The starting design is a 64-residue minibinder that lays two helices against a DUF559 domain-containing protein from the Rhizobium/Agrobacterium group.

The target sequence is: MADHTGKKASKRHPGKTAQARRLRRDETDAEYRLWYELKSRRLNDFKFSRQVPLGPYIADFVCREKMLIVELDGSQHASSTHDRQRTLWLNTQGYAVLRFWNHEIFEELSQTLDTILVVLNTGTFLPDHPDRYSPALATGNRHQ

The binder starts as: SKERAARKREMAEIRAKLLVLTPEFQALREEYKTAGPAIEKQVRKVDRLLLKLLHRLRELKAAE

Predicted complex (target, then binder):
Amino acid sequence: MADHTGKKASKRHPGKTAQARRLRRDETDAEYRLWYELKSRRLNDFKFSRQVPLGPYIADFVCREKMLIVELDGSQHASSTHDRQRTLWLNTQGYAVLRFWNHEIFEELSQTLDTILVVLNTGTFLPDHPDRYSPALATGNRHQ
Amino acid sequence: SKERAARKREMAEIRAKLLVLTPEFQALREEYKTAGPAIEKQVRKVDRLLLKLLHRLRELKAAE
């Protein structure tokens, strides 16, 4: 008699809720960990701000001098039209978007910081997957 | 101190190299759009050098 008969489906809820809490905690910890390296011009004197309102969106980390947004992604994105629309809109505003998984912050922080520096220094991306780096779109407006 | 002065000199040398290398890389990346595989080895060589220099610069700044 291992299963508790008569119980409603509520038992499955606590397991999923605990996993969701762990995932959100990991997202917050990764954001904190990266911010510690970016704040106060610690990354080669580039100024970053975090939680920056840009139009209808809030960007994780922004270096306005270089028009670079750095975003953390904590789980498999549902491949959503909203996420693609958000990135495209940011690109039309002159921002490049560079993305890392939360586990990369914990497991490959030094490499992550070096990648950010190459983009900050050169204004271009390394040969990489499109999901990593979305370049700014040429508009001829505020970029000159 | 002598250590601080040595770090500042090395950082200045790296920055001078980056001033020369960055526009070279940017020009190569533009050329890559049309030349593609013909110059890929050259682009990767410059990219690796940039990465090495920027990594060293980050280490030196962290020691401050």

Every structure and binding change here comes from a computational model's assessment of the interface, and none is measured.

The binder's first helix uses Thr22, Phe25, Gln26 and Arg29 to cover the end of a target helix and the following loop. Its second helix rests Leu51 and Leu54 around target Val118, while His55 and Arg58 engage target Asp114. Further along, binder Leu57 and Lys61 reach another loop at target Asn44. This is our initial working design, and each variant is compared with the working design of the moment.

We begin with the binder mutation Lys61→Thr, which is predicted to be deleterious. Lysine lies against target Asn44 and forms a salt bridge with target Asp45. Short, uncharged threonine cannot replace that bridge, a plausible reason the model finds no reliable placement for this variant.

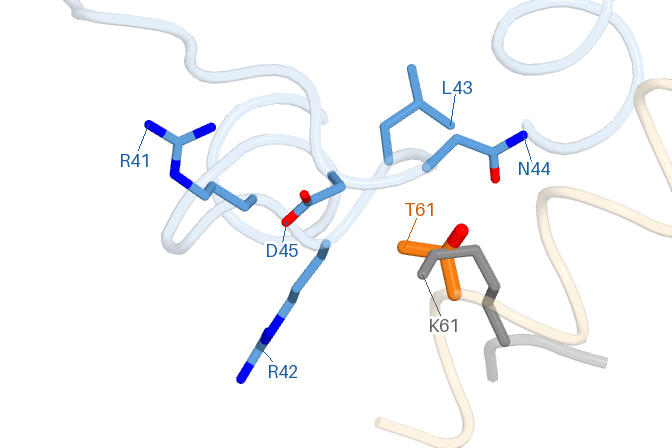
Lys61→Thr near target Asn44 and Asp45, with the old side chain gray, the new one orange and target residues blue. Only one of the repeated predictions is pictured each time, with dashes for its possible hydrogen bonds; only those that persist from model to model count as bonds in the text.

On the first helix, Thr22→Leu is predicted to be strongly deleterious. Threonine hydrogen-bonds to target Asn121 and touches Thr122. Leucine removes the hydroxyl and adds bulk, and either could explain why the binder's position becomes uncertain.

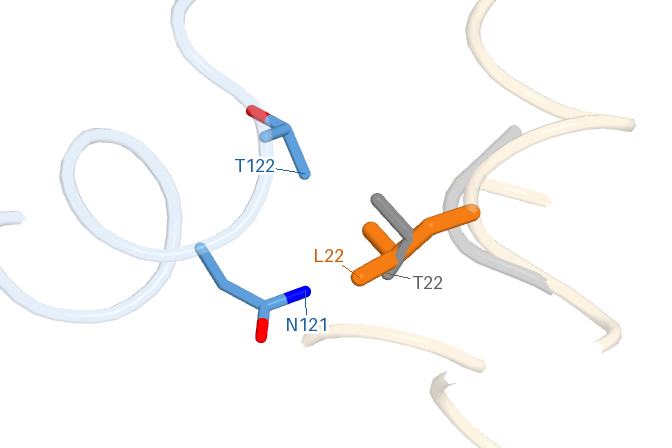
Thr22→Leu, overlaid on the earlier pose, beside target Asn121 and Thr122.

Thr22→Tyr is also predicted to be deleterious, though less severely. Tyrosine has a hydroxyl, but holds it much farther out than the one that meets target Asn121. Docking is again uncertain, suggesting that this position suits something small.

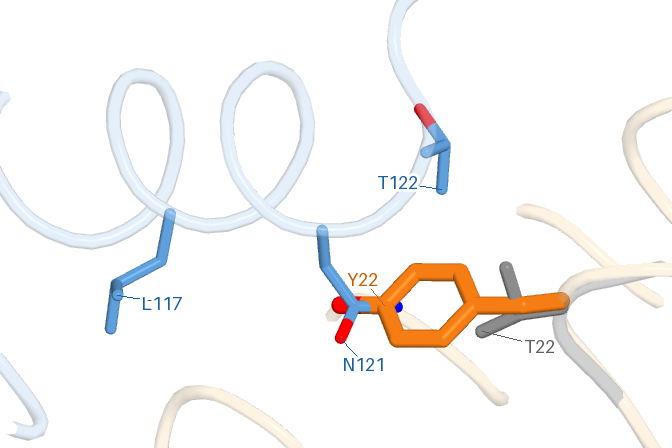
Thr22→Tyr, overlaid on the earlier pose, with target Leu117, Asn121 and Thr122.

For Leu50→Gln, on the second helix, the prediction is strongly deleterious. Leucine only grazes target Thr122, so its contacts do not explain the loss of a dependable pose. Perhaps its hydrophobic side chain supports the packing around it.

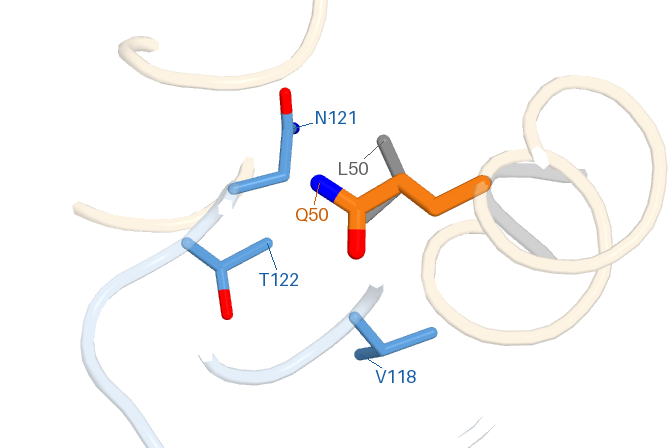
Leu50→Gln, superimposed on the earlier pose, near target Val118, Asn121 and Thr122.

His55→Tyr is predicted to be highly deleterious. Histidine both rests against target Asp114 and hydrogen-bonds to it. With tyrosine the model cannot settle the complex, possibly because the longer ring misplaces the hydrogen-bond donor.

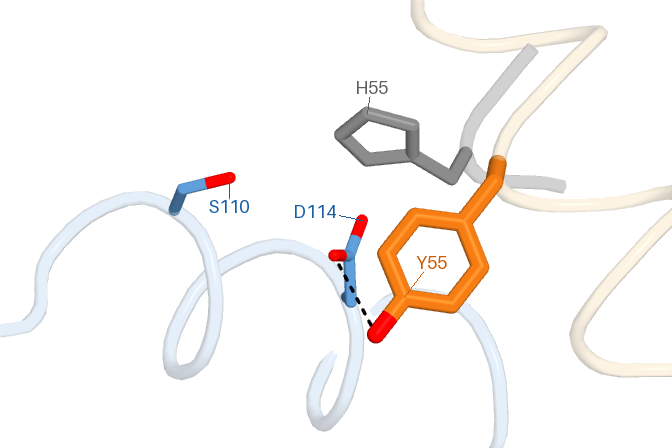
His55→Tyr beside target Ser110 and Asp114.

A strongly deleterious effect is predicted for Leu57→Asp. Leucine leans on target Asn44, whereas the aspartate variant has no trustworthy arrangement. Losing nonpolar surface and adding negative charge near the loop bearing target Asp45 may both contribute.

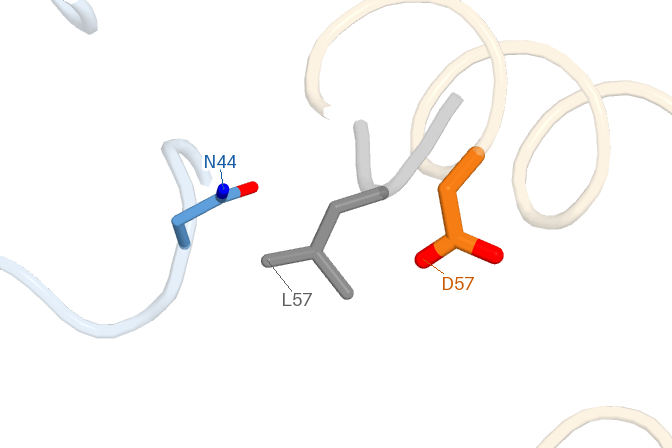
Leu57→Asp, overlaid on the earlier pose, beside target Asn44.

Back on the first helix, Arg29→Met is predicted to be strongly beneficial. Arginine contacts target Thr124 and Phe125 and hydrogen-bonds to the Phe125 backbone. Methionine gives up that bond, keeps both packing partners and adds Leu126. A flexible, nonpolar side chain apparently suits this hydrophobic stretch of loop better than a charged one. Met29 enters the working design.

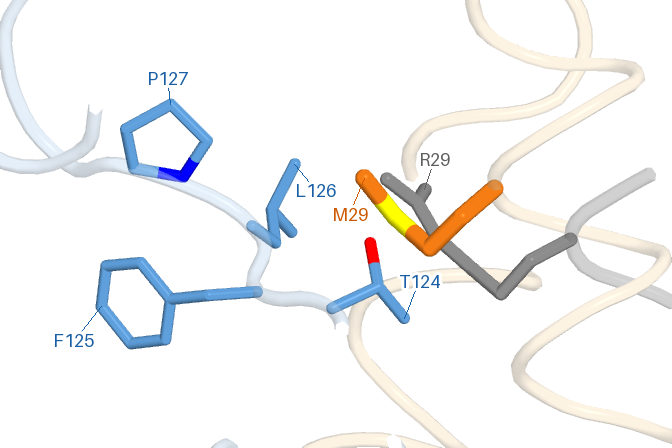
Arg29→Met against target Thr124, Phe125, Leu126 and Pro127.

Leu50→Lys is predicted to be severely deleterious. In the working design, leucine now sits against target Thr122, and with lysine the binding mode is unresolved. As with glutamine, a polar end seems a poor substitute for hydrocarbon.

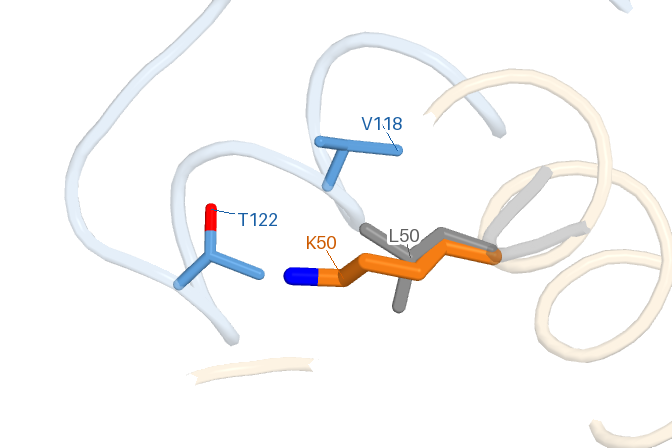
Leu50→Lys, superimposed on the earlier pose, near target Val118 and Thr122.

One helical turn along, Leu54→Tyr is predicted to be beneficial. Tyrosine preserves leucine's packing against target Leu117, Val118 and Asn121 and adds a hydrogen bond to Asn121, a likely source of the gain. Elsewhere, binder Leu50 meets target Val118 and binder His55 bonds to target Ser110, although binder Lys61 lets go of target Asn44 and Asp45. We carry Tyr54 forward.

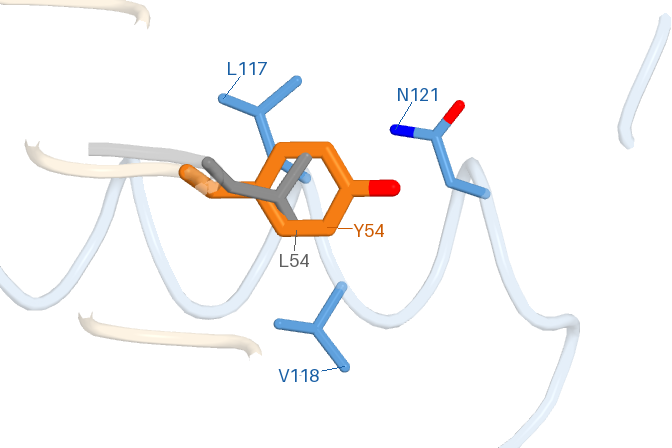
Leu54→Tyr against target Leu117, Val118 and Asn121.

With Leu50→Ser, the predicted effect is strongly deleterious. Small, polar serine is unlikely to cover target Val118 as leucine now does, and the model cannot place the binder with confidence.

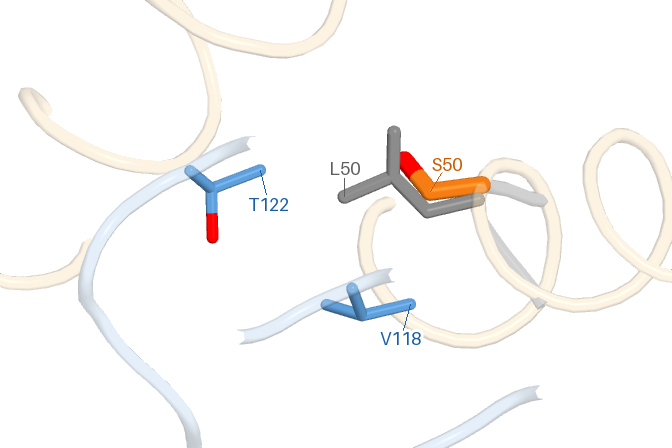
Leu50→Ser, overlaid on the earlier pose, near target Val118 and Thr122.

His55→Lys is predicted to be deleterious. Histidine now hydrogen-bonds to both target Ser110 and Asp114, while lysine merely brushes them, and binder Phe25 loses contact with target Phe125. Geometry seems to matter more here than offering a positive charge to an aspartate.

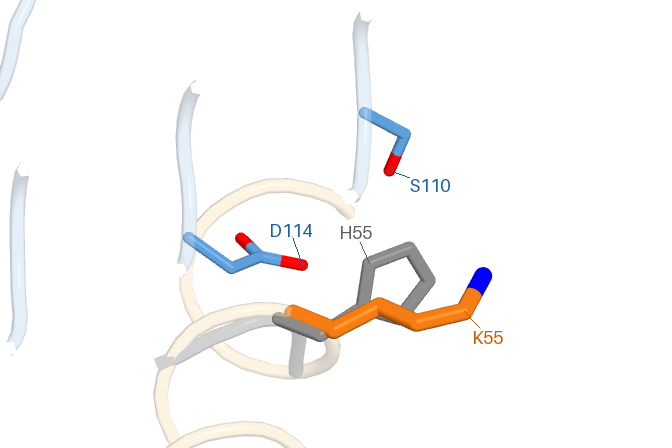
His55→Lys beside target Ser110 and Asp114.

The prediction for Gln26→Met, on the first helix, is deleterious. Both side chains touch target Thr122, but only glutamine hydrogen-bonds to its backbone. Methionine gains no new partner in exchange, so the missing bond probably accounts for the cost.

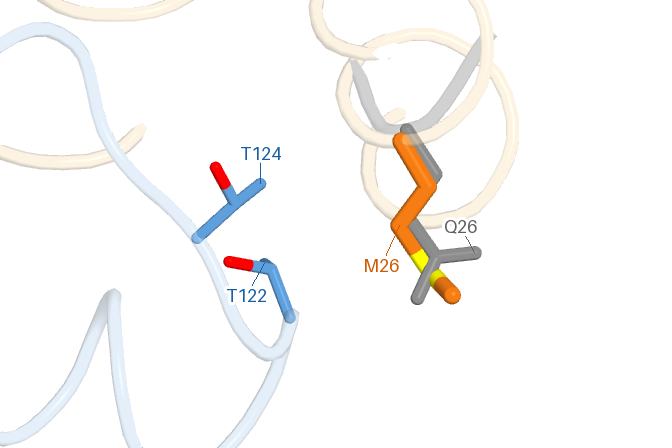
Gln26→Met near target Thr122 and Thr124.

His55→Ala is predicted to be strongly deleterious. The ring's contacts with target Ser110 and Asp114 disappear, leaving a bond from alanine's backbone to Asp114, and binder Arg58 loses a hydrogen bond to Ser110. New bonds appear from binder Arg44 to the backbone of target Leu126 and Pro127, and from binder Lys61 to target Asn44, but apparently fail to compensate.

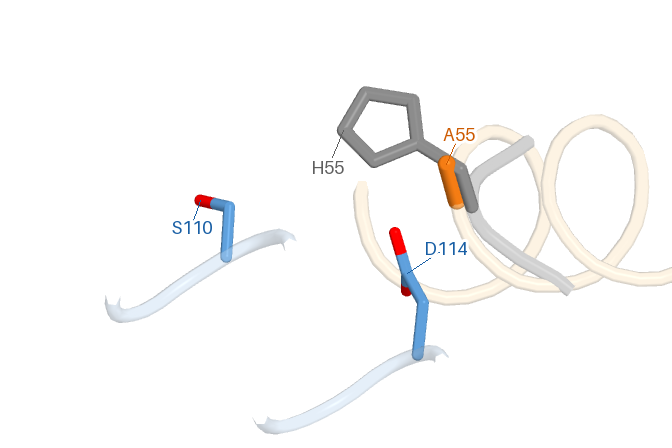
His55→Ala with target Ser110 and Asp114.

Ala35→Phe is predicted to be neutral. Neither residue at this first-helix position makes lasting contact with the target, so the ring presumably has nothing to grip. The working design keeps alanine.

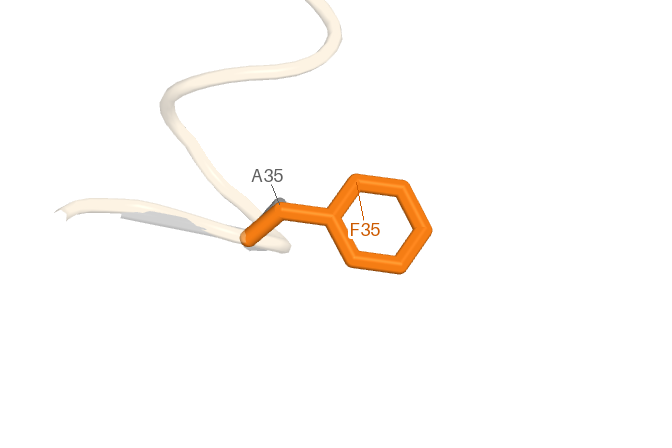
Ala35→Phe, with no target residue close enough to draw.

A neutral result is also predicted for nearby Tyr32→Arg. Arginine lies against target Leu126 as tyrosine does, probably using its long hydrocarbon stem. Binder Asp47 picks up contact with Leu126, while binder Met29 loses target Phe125. Tyrosine stays.

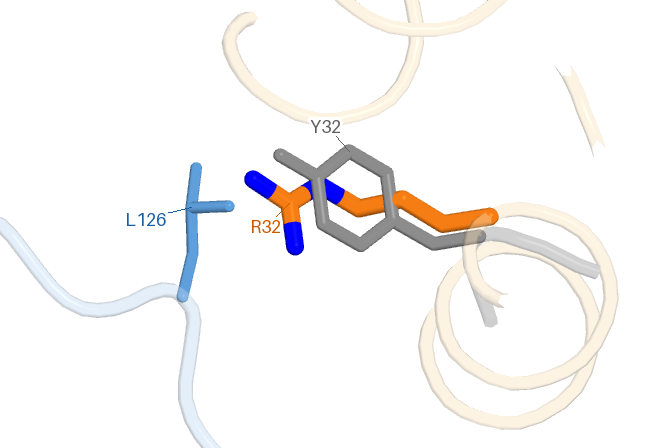
Tyr32→Arg beside target Leu126.

On the second helix, Arg44→Phe is predicted to be highly deleterious. Arginine rests on target Leu126, but phenylalanine meets target Trp101 and His103 in a shifted pose, and binder Met29 separates from target Phe125. The ring may favor a competing patch at the expense of the original fit.

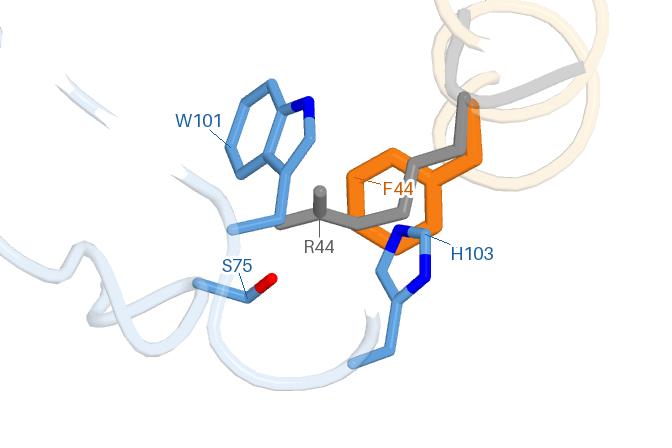
Arg44→Phe near target Ser75, Trp101 and His103, with the old binder overlaid on the new pose.

For Tyr32→Val, the model predicts a strongly deleterious effect. Tyrosine's contact with target Leu126 gives way to an uncertain pose. Since arginine is tolerated, valine may simply be too short, and its branching also suits a helix poorly.

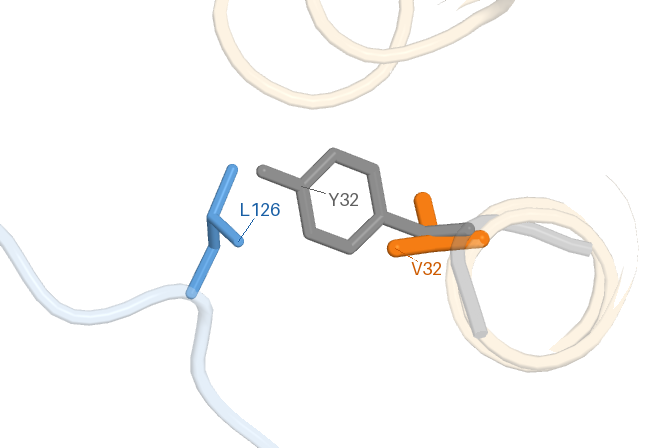
Tyr32→Val beside target Leu126.

Asp47→Gln, on the second helix, is predicted to be beneficial. Aspartate scarcely reaches target Val118 and Phe125, whereas glutamine nestles against Phe125 and Leu126 and hydrogen-bonds to the Leu126 backbone. Its extra length and neutral amide, which can donate a hydrogen bond, plausibly suit this loop. Binder Arg44 also gains bonds to the backbone of target Leu126 and Pro127 and a salt bridge with Asp128. Packing is lost between binder Phe25 and target Phe125, and between binder Gln26 and target Thr122. Gln47 joins the working design.

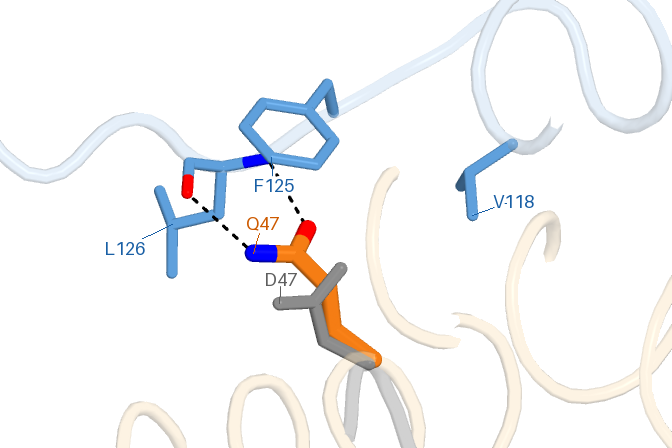
Asp47→Gln near target Val118, Phe125 and Leu126.

The best design overall combines Arg29→Met, Leu54→Tyr and Asp47→Gln. Its interface is modelled with confidence, and its predicted binding is far better than the start's.

Its sequence is: SKERAARKREMAEIRAKLLVLTPEFQALMEEYKTAGPAIEKQVRKVQRLLLKLYHRLRELKAAE

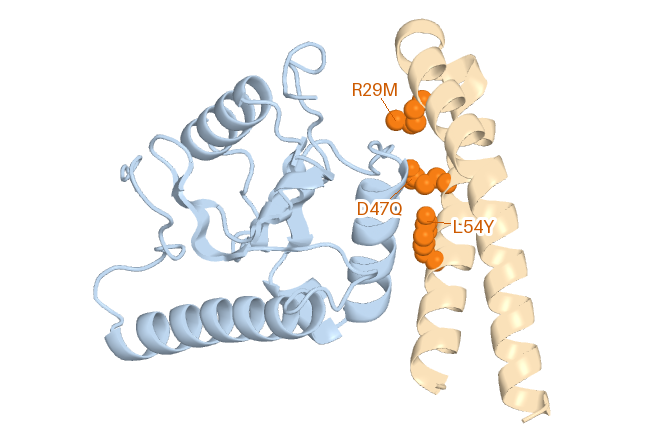
The final complex, with the target pale blue, the binder pale orange, and binder Met29, Gln47 and Tyr54 as orange spheres.

So what does this target want? Along its loop from Thr124 to Asp128, the predictions favor nonpolar cover bordered by hydrogen-bond donors. On the binder, that means methionine at 29, a long side chain at 32, and Gln47 and Arg44 reaching the target's backbone, all gathered around target Leu126. Near target Thr122, they favor a small threonine at binder position 22 and a hydrogen-bonding glutamine at 26, with Phe25 packing alongside.

Along the target's helix, the favored binder places Leu50, Leu51 and Tyr54 around target Val118, with the tyrosine also bonding to target Asn121. Binder His55 and Arg58 hold target Ser110 and Asp114, and no tested replacement matches the histidine. On the binder, the predictions argue against bulk at 22, valine at 32, phenylalanine at 44, polar or charged residues at 50, aspartate at 57 and, at least in the starting design, threonine in place of Lys61.